The target is the oxoglutarate dehydrogenase inhibitor from Variovorax.

Target sequence: MPRLFIEGPTGIADVVQLQIPRTTVGRSLANTIVLDDLRVSRLHAVIDLEAPFFIVKDLWSKNGVYLNGRKVHARALSSGDTLNVGDCSIRFIAEKDYEEAVAEPLGSIPGFQMHRMVSSAP

Starting nanobody, numbered sequentially along the chain: QVQLVESGGGSVQAGGSLRLSCAASGQTSSIKFMGWFRQAPGKEREGVAALNVPFDVPYYADSVKGRFTVSLDNAKNTVYLQMNSLKPEDTALYYCAASVGRDIDPFDPKDYDYWGQGTQVTVSA

Structure prediction before any mutation:
């Protein structure tokens, strides 16, 4: 199962496992991934499993979705790709590359920790 | 203007299934979201499921995830709510709603512009 390494505008990082077949991204609590960032639309983007690919799709968001610095409407993800959604950064890591990274203790991965970076917003 | 008509409600035993329909008419091309809400006696209206219509992206309340499925038939301008594994706590008046806005909270009734009259779902133990 691929993982997302998420960093918000304050630099707090989180690690989230993708939900199959669909992972939604946005500021609303209705999303799978909730980003507490005013530059993120309430219902901003979706990552769909269209086997064998995971496809990111922009849902007509105000500020768009950027894949490796380029604005996209819909695009297949490759391991190591970086998405920018508002001021948040999301790195997509395929399962095979996660297994290599997990050979080190989980707490030793720089910039990643297990907590919700946006869930404590008032 | 948009008109919404719900159907498919009824009585069923716990564990059963029902499919609700919401037929939209009028200026349906303006609709961006369709939502399903429910209200039990003595309780506040709550969001159940919603669909981002142009992208066919659904959203579900935690209480119904894995049991309910929202879907769209574009040819008929009709949204369905398939309700499986029904529980007595699912008993409520179910409302269909539509929004022309793109930036909404899918479970906030105030973000929806048009409402149906509701259809009753009763789940007996």
């Amino acid at each position: 199962m691929p993982r997302l390494f998420i960093e918000g505008p304050t630099g707090i990082a989180d690690v989230v496992q993708l939900q199959i077949p669909r992972t939604t991204v946005g500021r609303s609590l209705a999303n799978t991934i909730v980003l507490d960032d005013l530059r993120v639309s309430r219902l901003h983007a979706v990552i769909d499993l269209e086997a064998p690919f995971f496809i990111v799709k922009d849902l007509w968001s105000k500020n768009g979705v950027y894949l490796n610095g380029r604005k996209v409407h819909a695009r297949a993800l490759s391991s190591g790709d970086t998405l920018n959604v508002g001021d948040c950064s999301i790195r997509f890591i395929a399962e095979k590359d996660y297994e290599e990274a997990v050979a080190e203790p989980l707490g030793s991965i720089p910039g990643f920790q297990m907590h919700r970076m946006v869930s404590s917003a008032p | 203007q948009v008109q919404l008509v719900e159907s498919g409600g009824g009585s069923v035993q716990a564990g059963g299934s029902l499919r609700l329909s919401c037929a939209a008419s009028g200026q349906t091309s303006s609709i961006k979201f369709m939502g399903w809400f429910r209200q039990a006696p003595g309780k506040e209206r709550e969001g159940v499921a919603a669909l981002n219509v142009p992208f066919d992206v659904p959203y579900y309340a935690d209480s119904v995830k894995g049991r309910f499925t929202v879907s769209l038939d574009n040819a008929k301008n009709t949204v369905y709510l398939q309700m499986n594994s029904l529980k007595p706590e699912d008993t409520a008046l179910y409302y269909c709603a539509a929004s022309v806005g793109r930036d909404i909270d899918p479970f906030d009734p105030k973000d929806y512009d048009y409402w149906g009259q509701g259809t009753q779902v009763t789940v007996s133990a």

All structures and outcomes here come from comparing computed models, not from measurements.

## Step 1: Position 102

The binder mutation R102→P, in CDR3, is predicted to impair binding. Arginine rests against target W60, and proline does too, so the contacts do not explain the loss. The starting design remains the baseline.

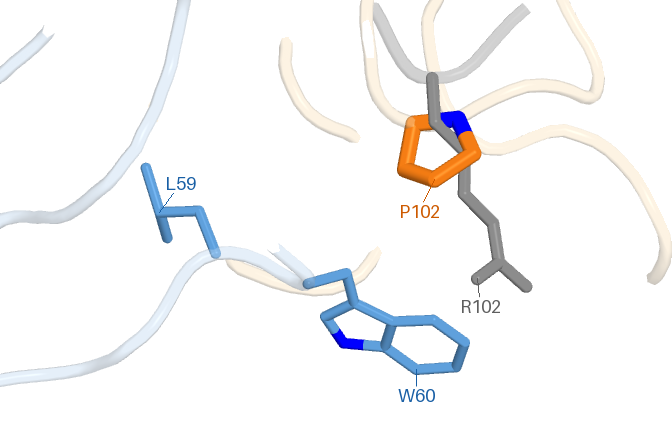
R102→P near target L59 and W60, with the old side chain gray, the new one orange and target residues blue. These views use one predicted model apiece and draw its polar contacts as dashes; the text counts only contacts that most of the models share.

## Step 2: Positions 33, 55 and 111

Together, F33→E in CDR1, F55→V in CDR2 and D111→Q in CDR3 are predicted to impair binding severely. In the baseline, F33 touches target L43, F55 lies against target L59, W60 and H73, and D111 forms a salt bridge with target R42. The variant cannot be placed reliably on the target. Losing aromatic surface and a charge pair at once may be too costly, and the baseline stands.

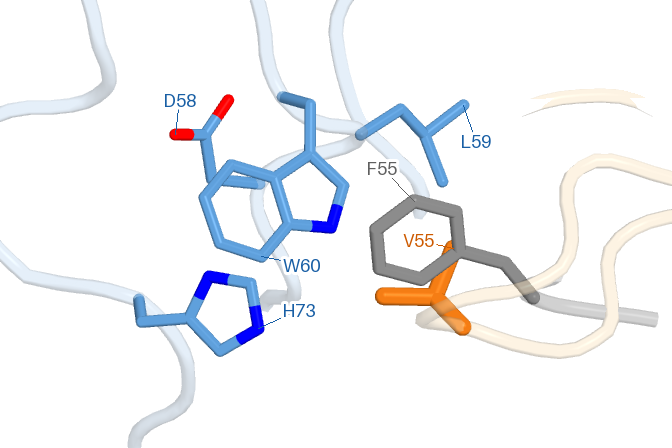
F55→V beside target D58, L59, W60 and H73.

## Step 3: Positions 105, 106 and 111

The CDR3 mutations D105→S, P106→L and D111→L are predicted to impair binding greatly. They remove acidic side chains near target R42, along with a proline that sits against target A30 and L43. Charge pairing or loop shape may suffer, but the variant's placement is too uncertain to tell. None is kept.

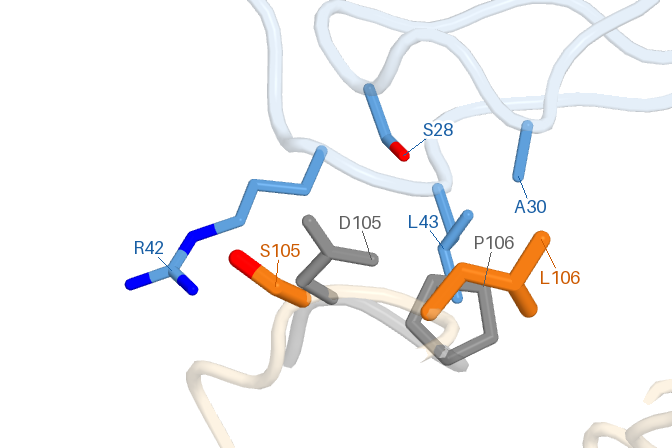
P106→L and D105→S, superimposed on the baseline pose, with target S28, A30, R42 and L43.

## Step 4: Position 105

On its own, D105→E in CDR3 is predicted to improve binding greatly. Aspartate only grazes target S28 and R42, whereas glutamate packs against both and hydrogen-bonds to S28. The charge is unchanged, so the likely benefit is reach: an extra methylene carries the carboxylate to its partners. E105 joins the baseline.

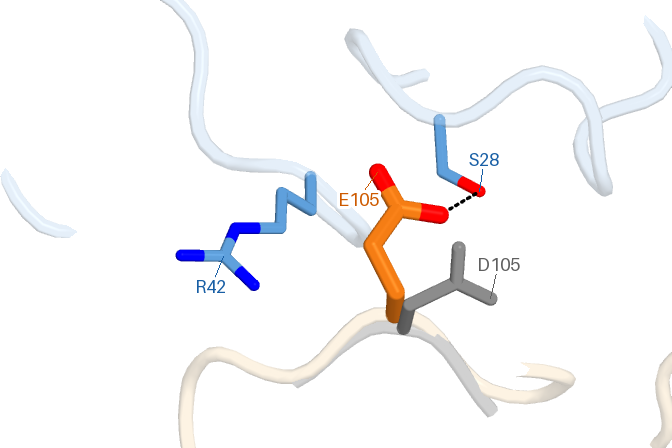
D105→E with target S28 and R42.

## Step 5: Positions 53, 58 and 102

Combining V53→P and P58→T in CDR2 with R102→P is predicted to impair binding sharply. Position 53 has no stable contact before or after, but packing fades to a light touch between position 58 and target R22, and between position 102 and target W60. Binder E105 and P106 also lose packing on target S28 and A30, respectively. Gains elsewhere, including a salt bridge from D103 to target R27, apparently cannot compensate. The baseline is unchanged.

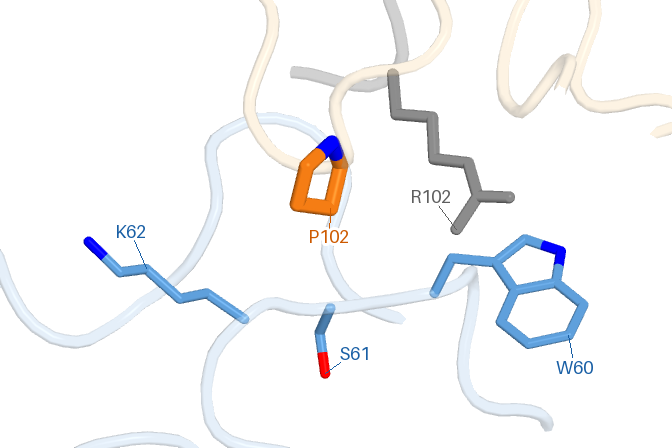
R102→P near target W60, S61 and K62.

## Step 6: Positions 56, 57 and 105

D56→S and V57→I in CDR2, with the reversal E105→D, are predicted to impair binding greatly. Serine keeps the backbone hydrogen bond to target R22, and isoleucine adds contact with target V46, although binder P58 slips off R22. Position 105 again falls short of target S28 and R42. Given step 4, that shortening probably explains much of the loss. The baseline keeps E105.

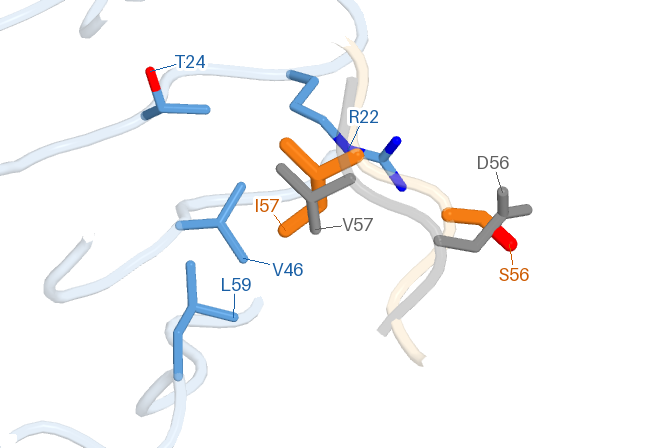
V57→I and D56→S with target R22, T24, V46 and L59.

## Step 7: Positions 104, 105 and 106

In CDR3, I104→P, E105→D and P106→L are predicted to impair binding severely. I104 only brushes target R42 and L43, but E105 bonds to target S28 and P106 covers target A30 and L43. No dependable pose emerges for the variant. Shortening the acid undoes step 4, and moving the proline may also reshape the loop. The set is discarded.

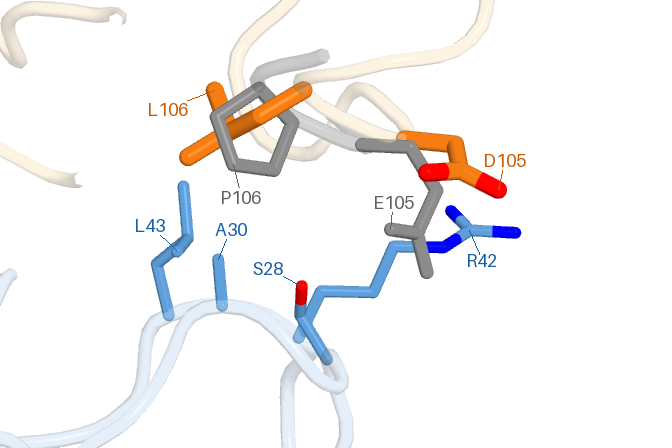
P106→L and E105→D beside target S28, A30, R42 and L43.

## Step 8: Positions 33, 52 and 53

F33→R in CDR1, with N52→I and V53→K in CDR2, is predicted to improve binding. Position 33 trades packing on target L43 for a hydrogen bond to the backbone of target L59. I52 settles against both leucines, where asparagine scarcely reached L59, and K53 meets target W60, where valine had no steady partner.

Nearby, binder F55 shifts from target L59 and W60 toward target K57, binder Y59 gains a hydrogen bond to target N31, and D56 loses its bond to target R22. Better coverage of the hydrophobic patch is a plausible explanation, though no mutation is isolated. All three enter the baseline.

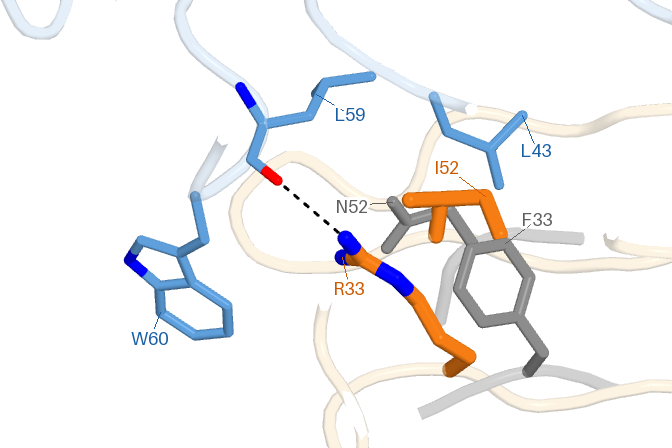
F33→R and N52→I with target L43, L59 and W60.

## Step 9: Positions 33, 55 and 104

The set R33→Y, F55→Y and I104→E is predicted to impair binding greatly. Y33 loses arginine's bond to the backbone of target L59, and Y55 keeps target K57 but leaves H73. E104, like isoleucine, hardly meets the target. Binder R102 also loses target W60, while D56 regains its bond to target R22. The loss cannot be assigned to one mutation, and the baseline holds.

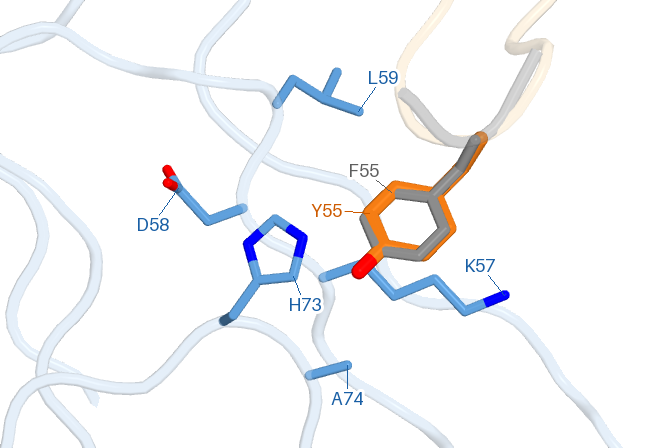
F55→Y among target K57, D58, L59, H73 and A74.

## Step 10: Positions 54, 55 and 57

Within CDR2, P54→A, F55→E and V57→I are predicted to impair binding sharply. Alanine gives up proline's packing on target L59 and W60. E55 leaves target K57 and H73 to touch L59 and hydrogen-bond to W60, while I57 lacks the contact valine now makes with target V46. Binder K32, R33 and K53 also lose their hold on target L59 or W60, suggesting that this whole patch loosens. Nothing is carried forward.

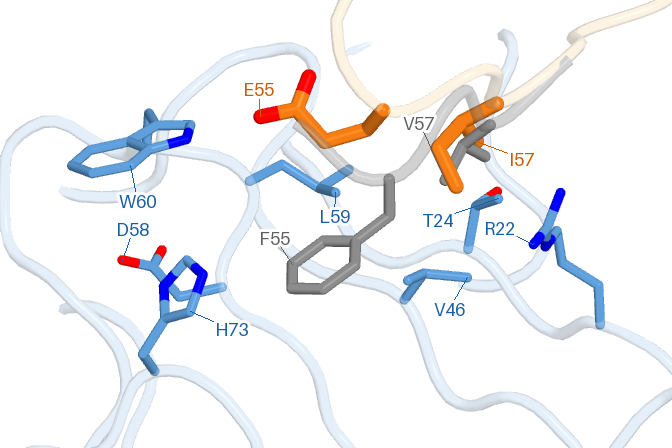
V57→I and F55→E with target residues including R22, V46, L59, W60 and H73.

## Step 11: Positions 33, 55 and 102

Together, R33→V, F55→Y and R102→P are predicted to improve binding. V33 gives up the bond to target L59 and only skims target L43. Y55 leaves target H73 but stays on target K57, and both Y55 and D56 gain backbone hydrogen bonds to target R22. P102 maintains contact with target W60, while binder Y59 loses target N31.

Backbone anchoring at R22 may outweigh the losses. All three mutations join the baseline, even though R102→P alone is unfavorable in step 1 and F55→Y belongs to the rejected set in step 9. A mutation's value may depend on its neighbors.

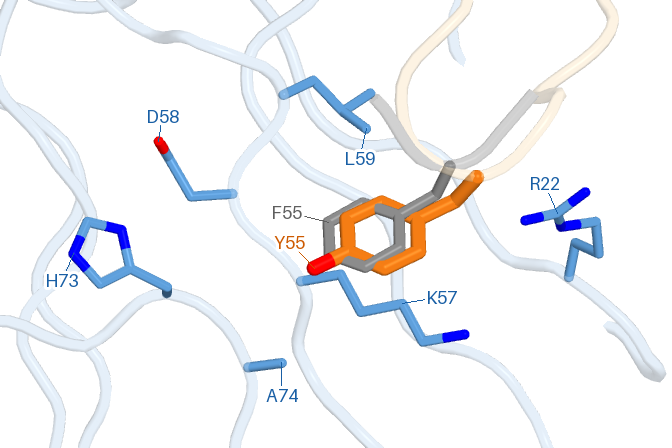
F55→Y with target residues including R22, K57 and H73.

## Step 12: Positions 32, 52 and 57

K32→F in CDR1, plus I52→E and V57→H in CDR2, is predicted to impair binding severely. In the baseline, K32 leans on target W60, I52 on target L43 and L59, and V57 on target R22, V46 and L59. The variant has no trustworthy placement. Burying a carboxylate against leucines is generally costly and may contribute here. The baseline stays.

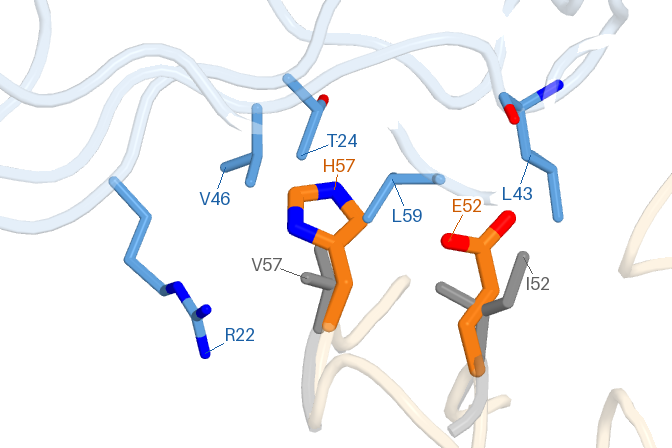
V57→H and I52→E, overlaid on the baseline pose, with target R22, T24, L43, V46 and L59.

## Step 13: Positions 54, 57 and 59

The CDR2 mutations P54→N, V57→I and Y59→F are predicted to impair binding greatly. I57 and F59 keep their predecessors' partners, while N54 retains target W60 but loses target L59. Binder I52 also loses L59, K53 loses W60, and Y55 exchanges its bond to target R22 for contacts with target D58, L59 and W60. As in step 10, removing proline may let the loop rearrange. The variant is dropped.

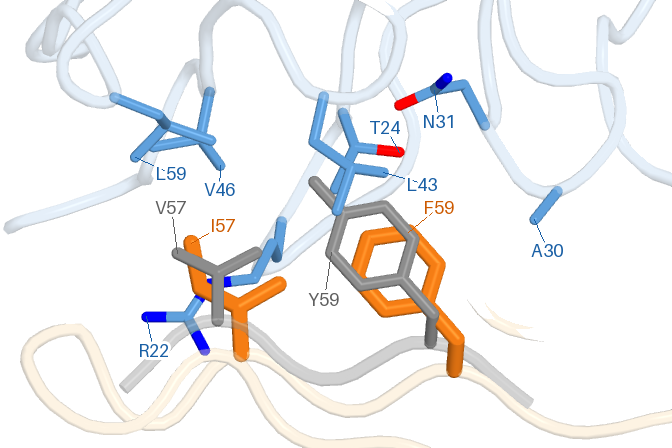
Y59→F and V57→I with target residues including T24, A30, L43, V46 and L59.

## Step 14: Positions 102, 103 and 107

Introducing P102→T, D103→V and F107→T into CDR3 is predicted to impair binding severely. P102 and F107 contact target W60 and A30, respectively, while D103 grips target R42 through a salt bridge and hydrogen bonds involving the backbone. Valine cannot form that salt bridge, a plausible contributor, although the variant's pose is too uncertain to inspect. The baseline is retained.

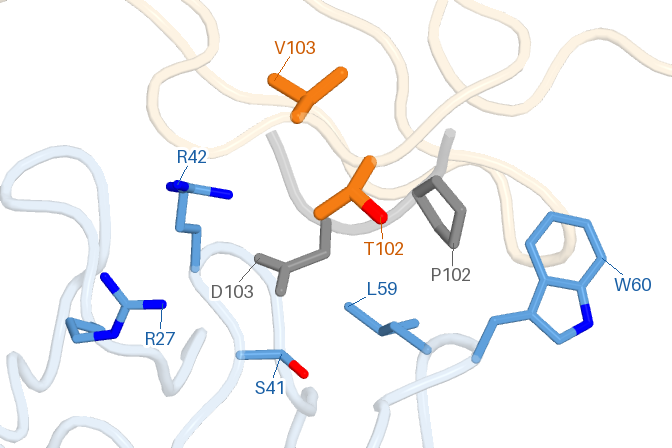
D103→V and P102→T, placed on the baseline pose, with target R27, S41, R42, L59 and W60.

## Step 15: Positions 32, 55 and 59

K32→R, Y55→W and Y59→F are jointly predicted to impair binding greatly. R32 adds hydrogen bonds to the backbone of target L59 and W60, W55 spreads from target K57 onto D58, L59, H73 and A74, and F59 adds target N31. However, binder positions 55 and 56 lose their bonds to target R22, P102 leaves target W60, and P106 leaves target A30. The new contacts seem to displace more valuable ones, and the mutations are not kept.

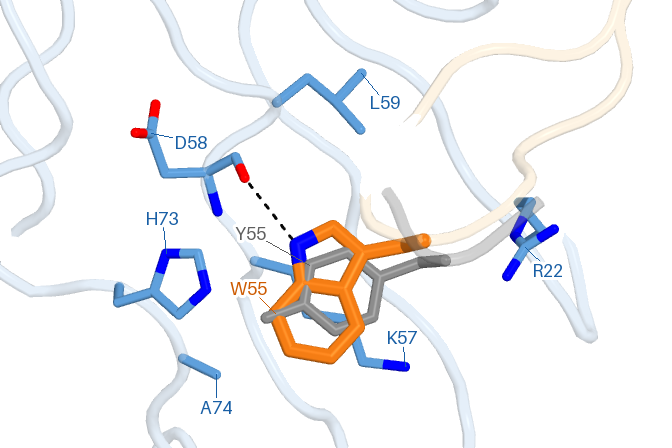
Y55→W with target R22, K57, D58, L59, H73 and A74.

## The resulting design

The best design is the baseline from step 11, which carries F33→V, N52→I, V53→K, F55→Y, R102→P and D105→E. This combination is predicted to improve binding greatly over the start, and its interface is modelled with confidence.

Final sequence: QVQLVESGGGSVQAGGSLRLSCAASGQTSSIKVMGWFRQAPGKEREGVAALIKPYDVPYYADSVKGRFTVSLDNAKNTVYLQMNSLKPEDTALYYCAASVGPDIEPFDPKDYDYWGQGTQVTVSA

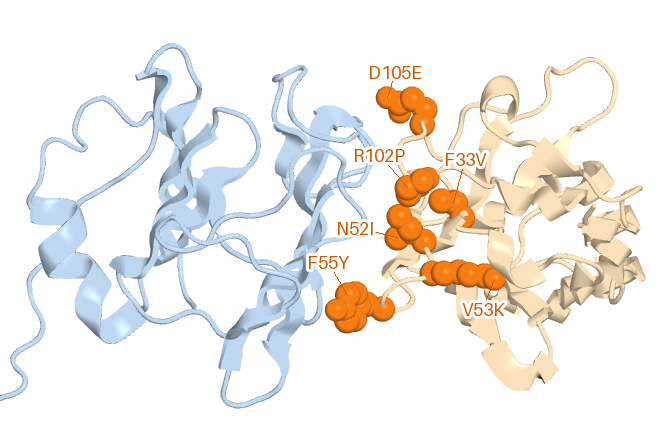
The final complex, with the target pale blue, the binder pale orange and side chains that differ from the start as orange spheres.

## What the target wants

In CDR3, the predictions favor acidic side chains around target R42: aspartate at 103 and a glutamate at 105 long enough to reach target S28. That glutamate is the only gain traced to a single mutation. Beside it, P106 and F107 supply nonpolar contact with target A30.

In CDR2, the favored pattern is nonpolar I52, P54 and V57 around target L59, aromatic Y59 over target T24, A30 and L43, and Y55 against target K57, with the backbone at 55 and 56 bonded to target R22. Binder K32, K53, P54 and P102 surround target W60. These preferences are less certain, since they rest on grouped mutations.

The predictions argue against shortening E105, removing the acid at 103, putting charge at 52, replacing P54 or P106, or adding bulk at the expense of the bonds to target R22.